Shaping a nanobody against mosquito ubiquitin-fold modifier-conjugating enzyme 1

The starting design is a 119-residue nanobody modelled against a helix and the neighboring strand and loop of its target, ubiquitin-fold modifier-conjugating enzyme 1 from Anopheles gambiae. All structures are predictions, and each effect is computed from the predicted interface rather than measured.

Target: MVDDGTRKALSGIPLLKTKAGPRDKELWVQRLKEEYQALIKYVQNNKASDMDWFRLESNKEGTKWFGKCWYMYNLHKYEFDVEFDIPITYPTTSPEIALPELDGKTAKMYRGGKICLTDHFKPLWARNVPKFGIAHAMALGLAPWLAVEVPDLIEKGVISYQEKGSS

Starting binder: EVKLVESGGGLVQPGGSLRLSCAASGFTFGSSFAGWYRQTPGKQRDLVADILSPELISYGDSVKGRFTISRDNTKNTVYLQMNSLKPEDTAVYYCARLPASIRDYGDYWGQGTQVTVSS

Predicted complex (target, then binder):
């Protein structure tokens, strides 16, 4: 199924149980609790290993998510806005993660900055419904996409480091 | 200091009612999950009820229609109205706050209050 390296990277992220999307009212409450528990655990593990690379928030209903992600390249920390909506068919359908600042800057994304994931992602997600959630989409979708695309964009001069204040 | 203090537990006959209260200090419930869980010896804690907003409430299957959760944000307190109590409702009831934000991520639990339903 997945190799040992992938399994180890995911071992610190709790699996989810409740198969529910935004229209499922009571069950969606249970699913949202699971989503936040998994995200918090993933972020805590990342902080403990000095690999703190994203933050996410949601609206009150848990249907619109937004935040920031970071990628380290050549000692510079690159920051991108990240956003996605929870699809009505969630968790059967994974979220379409977008990086709006990069819209139009790489062939590896669709309109609106929605990242184009590998052919392996959708079958892996489908095989693990309802166990995968937002944290897993970050770890298995966005993180590998950044690792491939951000260095390429930097080396091509499409994006450059922008210092956030005086040093 | 963060505290959750449960009250309202006790001994009640089958068919009776109890109202549990959970007061929070050191934080506000705000837009987090606030709820009630219960545990019998040797088992894991089971969801009884939780609330994220007045429109987003969840109950355990065995308590639907008998228990009602509510939250008073002005008093920073969560309530559980328990009606038509049965012997199988006997447990330690815990108040909990679980995060709905990764910026304010603490799980907070009370010390528990015993509810006993018996003749």
């Amino acid at each position: 199924m997945v190799d040992d390296g992938t399994r180890k990277a995911l071992s610190g992220i709790p699996l989810l149980k409740t198969k529910a999307g935004p229209r499922d009212k009571e069950l969606w409450v249970q699913r949202l609790k699971e989503e936040y528990q998994a995200l918090i655990k993933y972020v805590q593990n990342n902080k403990a290993s000095d690999m703190d690379w994203f933050r996410l928030e949601s609206n009150k209903e848990g249907t619109k998510w937004f935040g920031k992600c970071w990628y380290m390249y050549n000692l510079h920390k690159y920051e991108f806005d990240v956003e996605f909506d929870i699809p009505i068919t969630y968790p059967t359908t994974s979220p379409e993660i977008a990086l709006p600042e990069l819209d139009g800057k790489t062939a590896k994304m669709y309109r609106g900055g929605k990242i184009c994931l590998t052919d392996h992602f959708k079958p892996l997600w489908a095989r693990n419904v309802p166990k995968f959630g937002i944290a897993h989409a970050m770890a298995l979708g966005l993180a590998p996409w950044l690792a491939v695309e951000v260095p390429d964009l930097i080396e091509k001069g499409v994006i450059s480091y922008q210092e956030k204040g005086s040093s | 200091e963060v505290k959750l203090v449960e009250s309202g537990g006790g001994l009640v006959q089958p068919g009776g009612s109890l109202r549990l209260s959970c007061a929070a200090s050191g934080f506000t419930f705000g837009s987090s999950f606030a709820g009630w869980y219960r545990q019998t010896p040797g088992k894991q804690r089971d969801l009884v009820a939780d609330i994220l907003s007045p429109e987003l409430i969840s109950y355990g299957d065995s308590v639907k229609g008998r228990f009602t959760i509510s939250r008073d944000n002005t008093k920073n307190t969560v309530y559980l109205q328990m009606n038509s109590l049965k012997p199988e409702d006997t447990a330690v009831y815990y108040c909990a706050r679980l995060p709905a934000s990764i910026r304010d991520y603490g799980d907070y639990w009370g010390q528990g209050t015993q509810v006993t339903v018996s003749s």

Numbering is sequential along each chain and follows no antibody scheme. The binder's Phe33, in CDR1, lies against target Val29, Leu32 and Lys33, while binder Asp50 and Lys64 form salt bridges with target Lys33 and Glu26, respectively. CDR3 sits farther along the helix, around target Tyr36 and Ile40.

What happens when binder Tyr59 changes to Phe, Leu98 to Arg and Ser101 to Ile, all residues that only graze the target helix? Predicted affinity falls sharply, and the starting design stays. The variant cannot be placed reliably, though one possible cause is the positive charge of Arg98 arriving near target Lys33.

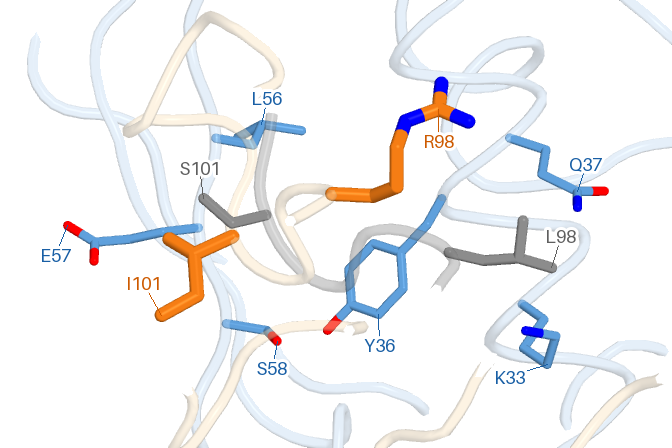
Binder Ser101 to Ile and Leu98 to Arg are shown with old side chains in gray, new ones in orange, and target residues including Lys33, Tyr36 and Gln37 in blue. Each close-up shows one of several predicted models, with close polar atoms joined by dashes; the description keeps to bonds found in a majority of the models.

How about Phe33 to Ile, Leu56 to Arg and Ser101 to Ala, given that Phe33 rests on the helix, binder Leu56 meets target Val29 and Glu61, and Ser101 brushes target Tyr36 and Ile40? This variant is predicted to impair binding severely and is dropped. No dependable pose emerges, perhaps because two nonpolar contacts around target Val29 are disturbed at once.

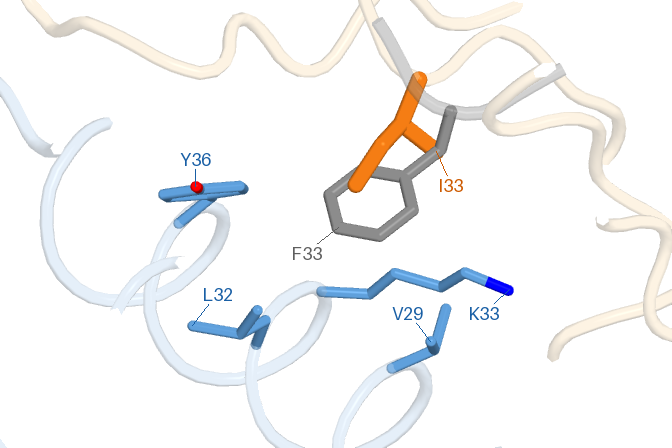
Binder Phe33 to Ile is shown beside target Val29, Leu32, Lys33 and Tyr36.

Binder Ser58 touches target Glu26 and Val29 and hydrogen bonds to Gln30, while Ile102 covers target Leu39, Ile40, Arg55 and Leu56. What follows from Ser58 to Tyr with Ile102 to Phe? The pair is predicted to boost binding greatly, giving the best design so far. Tyr58 lies along target Glu26, Val29 and Gln30, and Phe102 adds target Val43 to the old contacts. Binder Phe33 also reaches target Tyr36, and Asp50 hydrogen bonds to target Gln30. The rings plausibly cover more surface, but neither can be credited alone.

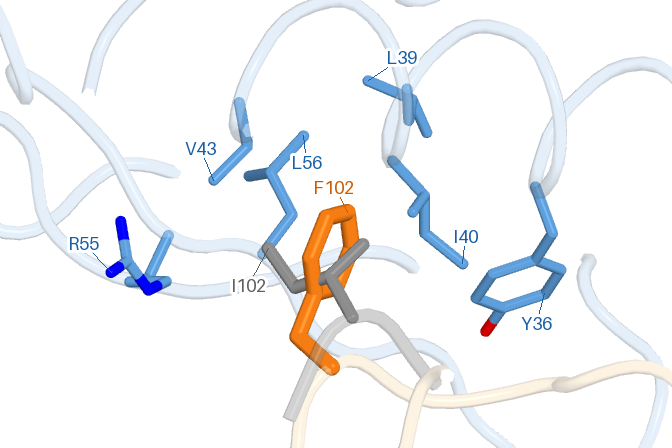
Binder Ile102 to Phe appears with target Leu39, Ile40, Val43, Arg55 and Leu56.

What if that Phe102 changes to Arg, along with Leu52 to Phe and Ala100 to Val? Leu52 skims target Leu32 and Lys60, and Ala100 holds target Tyr36 through packing and a backbone hydrogen bond. The combination is computed to be highly unfavorable and is set aside. The binder shifts, with Phe52 and Val100 both against target Tyr36. Arg102 pairs with target Glu57 but lies close to the like charge of target Lys68, and binder Arg103 loses its own bridge to Glu57. This disruption of CDR3 may explain the loss.

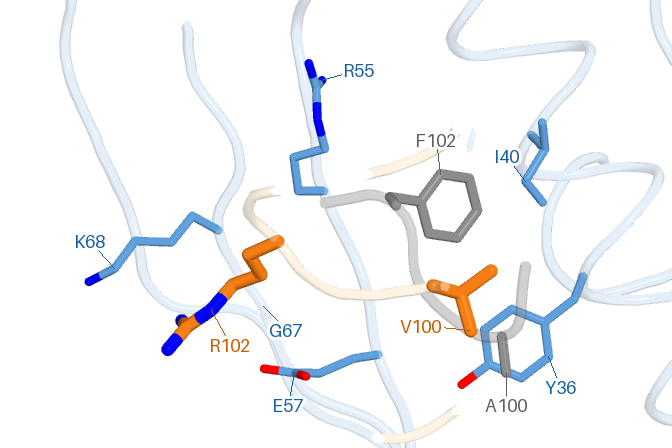
Phe102 to Arg and Ala100 to Val are shown near target Tyr36, Ile40, Glu57 and Lys68, with the old binder laid onto the new pose.

How does Leu52 to Phe fare when paired with Pro99 to Ile, replacing a proline that rests on target Ile40? Predicted affinity rises, and both substitutions are carried forward. In a shifted pose, Phe52 meets target Leu32, Tyr36 and Lys60, while Ile99 hardly reaches Ile40. Binder Ser31, Leu56 and Leu98 gain contacts with target Ser58, Trp28 and Tyr36, respectively, although the hydrogen bonds from Asp50 to target Gln30 and from Ala100 to target Tyr36 disappear. The ring may fill space that leucine left open, and removing proline may let CDR3 settle differently.

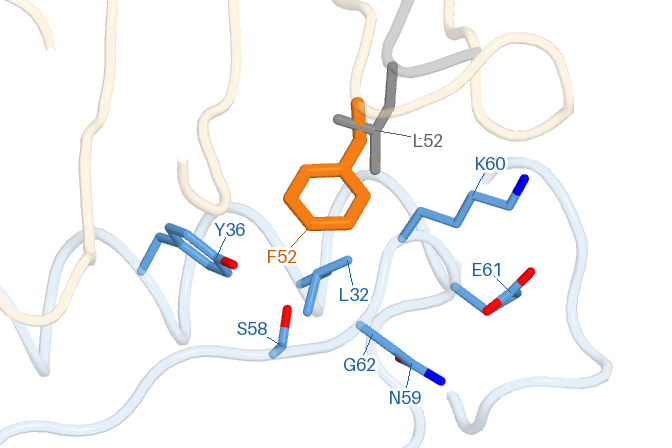
Binder Leu52 to Phe is drawn among target Leu32, Tyr36 and Ser58 through Gly62.

Binder Leu56 now touches target Trp28, Val29 and Glu61, Ala100 touches target Tyr36, and Gly106 skirts target Ile40 and Gln44. What comes of Leu56 to Ile, Ala100 to Met and Gly106 to Met? They are predicted to weaken binding markedly and are not kept. Met100 extends to target Leu39 and Trp65, and Met106 remains peripheral, but Ile56 loses target Trp28 and Leu98 loses target Tyr36. Those losses may outweigh the added packing.

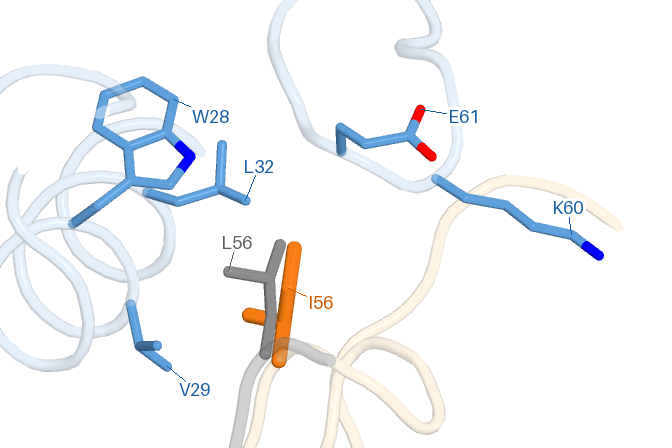
Binder Leu56 to Ile is shown with target Trp28, Val29 and Glu61.

What should we expect from Ser31 to Asn, Phe33 to Leu and Asp107 to Glu? Ser31 hydrogen bonds to target Tyr36 and the backbone of target Ser58, Phe33 spans target Val29, Leu32, Lys33 and Tyr36, and Asp107 lies at the fringe. The variant is predicted to improve binding and becomes the best design so far. Asn31 bonds to the backbone of target Ser58 and Asn59, Leu33 retains target Leu32 and Lys33, and Glu107 stays marginal. The longer amide may suit that backbone, but the contacts do not settle which substitution matters.

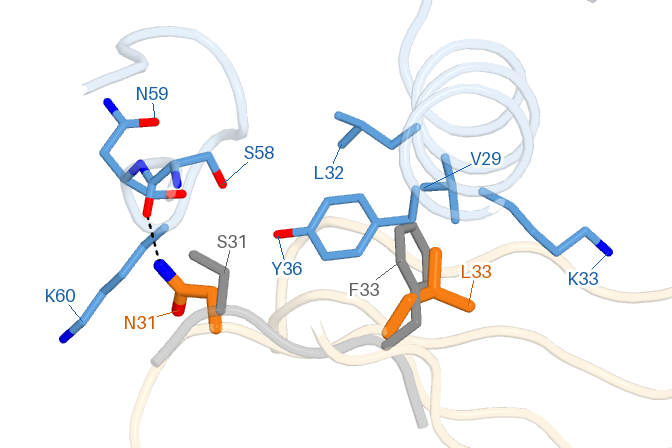
Binder Phe33 to Leu and Ser31 to Asn appear with target Leu32, Lys33, Tyr36, Ser58 and Asn59.

Asp50 has its salt bridge to target Lys33, and binder Ser53 just brushes target Lys60. What do Asp50 to Gly and Ser53 to Thr do? Predicted affinity falls steeply, so neither is retained. The binder's placement becomes uncertain, and the likeliest cause is that glycine leaves the lysine without its negative partner.

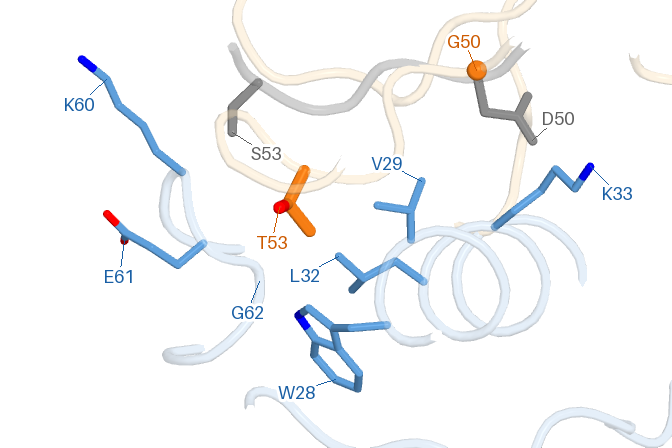
Asp50 to Gly and Ser53 to Thr are shown near target Lys33 and Lys60, with the variant laid onto the earlier design's pose.

And what of Ser32 to Asn, Phe52 to Tyr and Ser53 to Gly? Both serines make only glancing contact, whereas Phe52 nestles among target Leu32, Tyr36 and Lys60 through Gly62. Predicted binding is about unchanged, and the best design so far stands. Tyr52 keeps the packing and adds hydrogen bonds to target Tyr36, Ser58 and the Asn59 backbone. Such bonds may only repay the cost of taking a hydroxyl out of water, and binder Leu56 also loses target Val29.

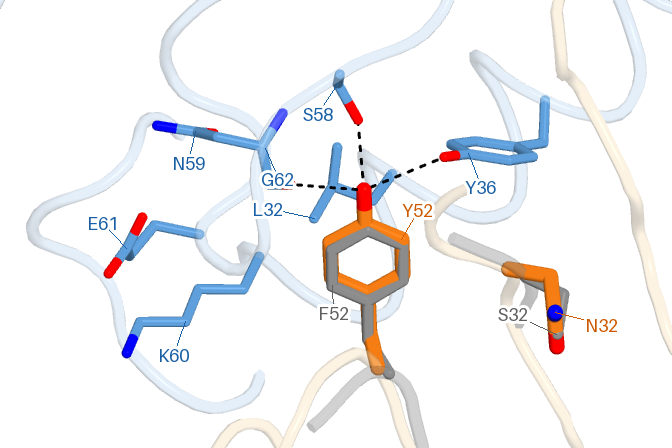
Binder Phe52 to Tyr and Ser32 to Asn are drawn with target Leu32, Tyr36, Ser58, Asn59 and Lys60.

By now Phe102 lies against target Arg55, Lys68 and Trp70, with a backbone hydrogen bond to Glu57. Asn31 still holds the target backbone, and Glu107 grazes the helix. Where do Asn31 to Phe, Phe102 to Trp and Glu107 to Arg lead? They are predicted to diminish binding greatly and are discarded. The binder moves, with Phe31 against target Tyr36, Trp102 away from target Trp70 and Arg107 still at the edge. Asn31's hydrogen bonds are gone, as is one from binder Tyr37 to target Lys33, and these polar losses could account for the result.

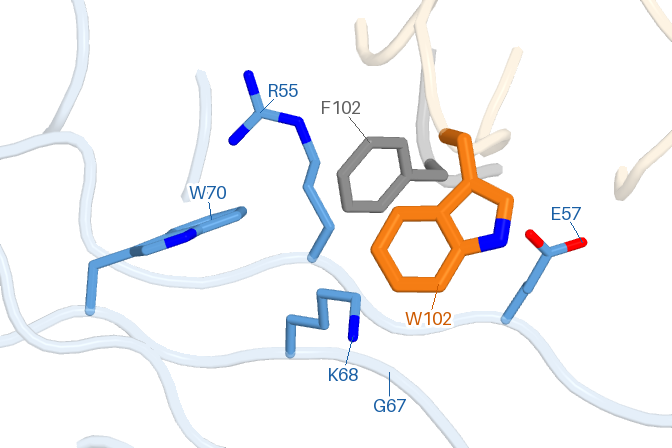
Binder Phe102 to Trp is shown beside target Arg55, Glu57, Gly67, Lys68 and Trp70.

Binder Tyr105 now covers target Leu39, Ile40, Val43, Arg55 and Leu56, hydrogen bonding to that leucine's backbone and, through its own backbone, to target Gln44. Binder Leu56 rests by target Trp28, and Ile57 skims target Glu26 and Val29. How do Leu56 to Tyr, Ile57 to Tyr and Tyr105 to Trp compare? The set is computed to be unfavorable and is left behind. Tyr56 keeps its packing and bonds to the backbone of target Pro22, while Tyr57 adds little. Trp105 covers the same patch without either hydrogen bond, which suggests that tyrosine offers more here than bulk.

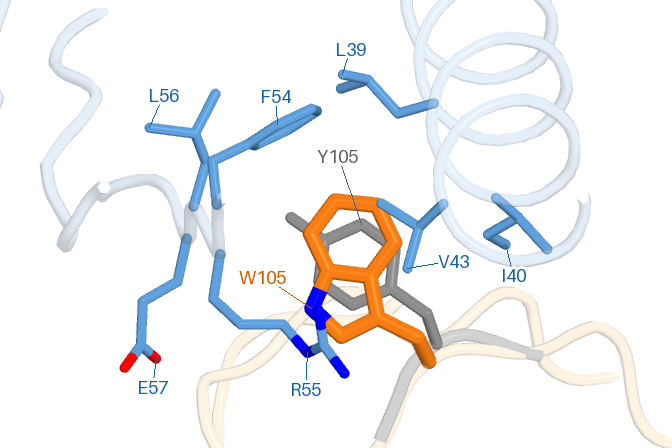
Binder Tyr105 to Trp appears with target Leu39, Ile40, Val43, Arg55 and Leu56.

What is the effect of Phe52 to Glu with Leu56 to Ile, at two binder positions that span the target helix and the loop around Glu61? The variant is predicted to weaken binding substantially and is not adopted. Glu52 scarcely contacts the target, and Ile56 keeps only target Val29. A carboxylate probably suits the ring's site poorly, and isoleucine again misses target Trp28.

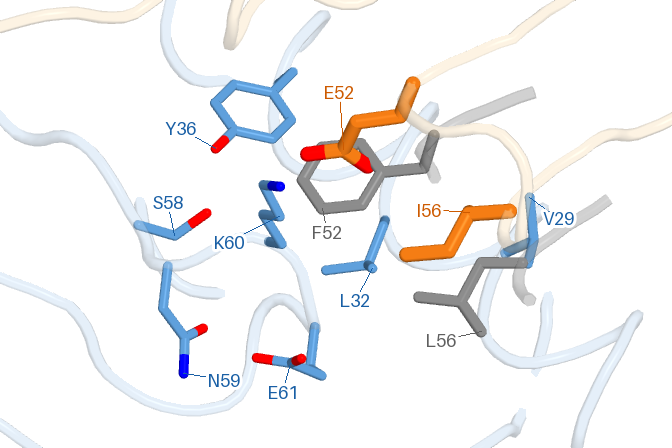
Binder Phe52 to Glu and Leu56 to Ile are shown with target Val29, Leu32, Tyr36, Lys60 and Glu61.

Leu33 leans on target Leu32 and Lys33, while Gly106 remains at the rim. How does the design respond to Leu33 to Glu and Gly106 to Leu? Predicted affinity falls a long way, and the best design so far is unchanged. No reliable arrangement is found. Although glutamate could pair with the lysine, burying its charge beside target Leu32 may be costly, and replacing glycine may strain CDR3.

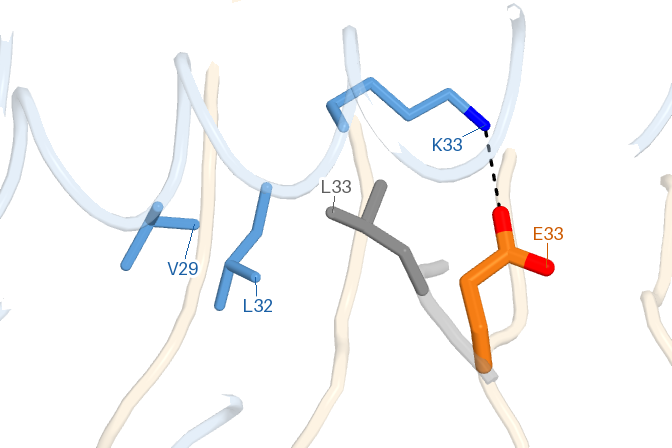
Binder Leu33 to Glu is drawn beside target Val29, Leu32 and Lys33.

What about Ile57 to Thr, Tyr58 to Ser and Phe102 to Arg, which replace a marginal residue, the ring along target Glu26, Val29 and Gln30, and the ring by target Trp70? Predicted affinity holds roughly level, and the variant is not taken forward. Thr57 stays marginal, binder Ser58 still touches target Glu26 and Val29, and Arg102 keeps only the backbone bond to target Glu57. Both rings seem dispensable in this pose, perhaps partly because Tyr105 fills the patch Phe102 once covered.

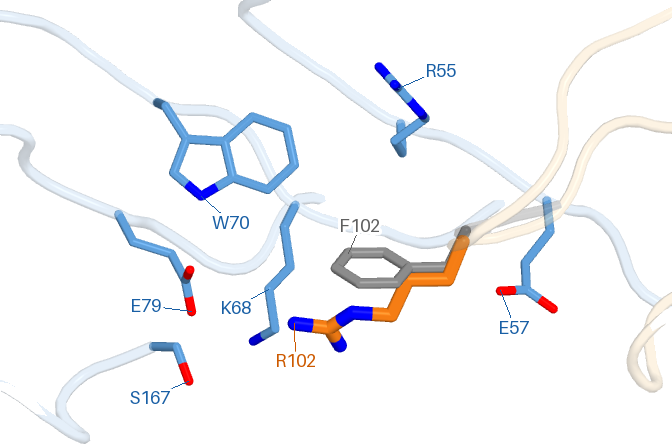
Binder Phe102 to Arg appears with target Arg55, Glu57, Lys68 and Trp70.

Binder Ser32 lightly touches target Tyr36, and Leu98 now lies along target Lys33, Tyr36, Gln37 and Ile40. What results from Ser32 to Tyr and Leu98 to Asn? The pair is predicted to impair binding heavily and is rejected. Without a trustworthy pose the reason is uncertain, but asparagine may forfeit nonpolar packing, and tyrosine may crowd target Tyr36.

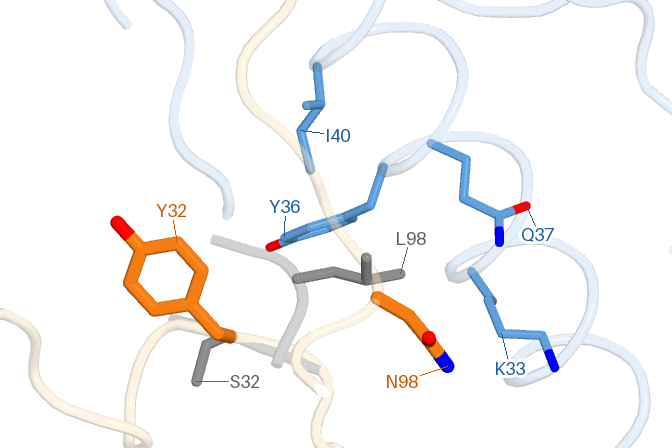
Leu98 to Asn and Ser32 to Tyr are shown near target Lys33, Tyr36, Gln37 and Ile40, with the variant laid onto the earlier design's pose.

The best design overall carries Ser31 to Asn, Phe33 to Leu, Leu52 to Phe, Ser58 to Tyr, Pro99 to Ile, Ile102 to Phe and Asp107 to Glu. Its interface is modelled with confidence, and it is predicted to bind far better than the start.

Final binder: EVKLVESGGGLVQPGGSLRLSCAASGFTFGNSLAGWYRQTPGKQRDLVADIFSPELIYYGDSVKGRFTISRDNTKNTVYLQMNSLKPEDTAVYYCARLIASFRDYGEYWGQGTQVTVSS

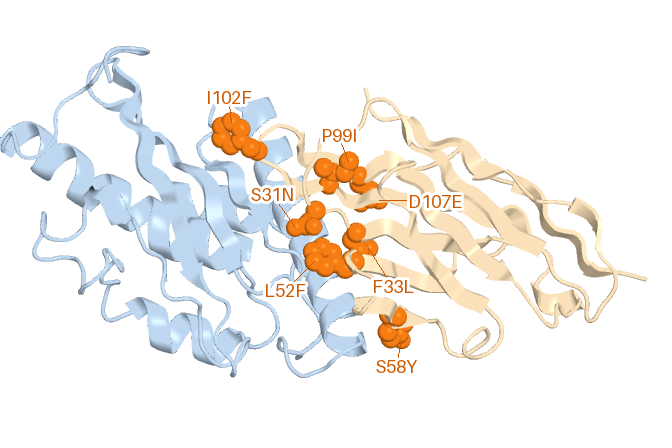
The whole final complex is shown with the target in pale blue, the binder in pale orange and the side chains that differ from the start as orange spheres.

So what does this target want? Since substitutions always come in groups here, each preference is an inference. The predictions favor nonpolar cover along the target helix from binder Leu33, Leu56 and Leu98, with Phe or Tyr at binder position 52 between helix and loop, and Tyr105 over target Leu39, Ile40 and Val43. They also favor well-placed polar partners: binder Asp50 and Tyr37 for target Lys33, binder Lys64 for target Glu26, and binder Asn31 for the backbone of target Ser58 and Asn59. Binder positions 58 and 102 appear more tolerant in the final pose. The predictions argue against removing Asp50, putting charge at binder positions 33 or 52, making 98 polar, or replacing binder Leu56 or Tyr105.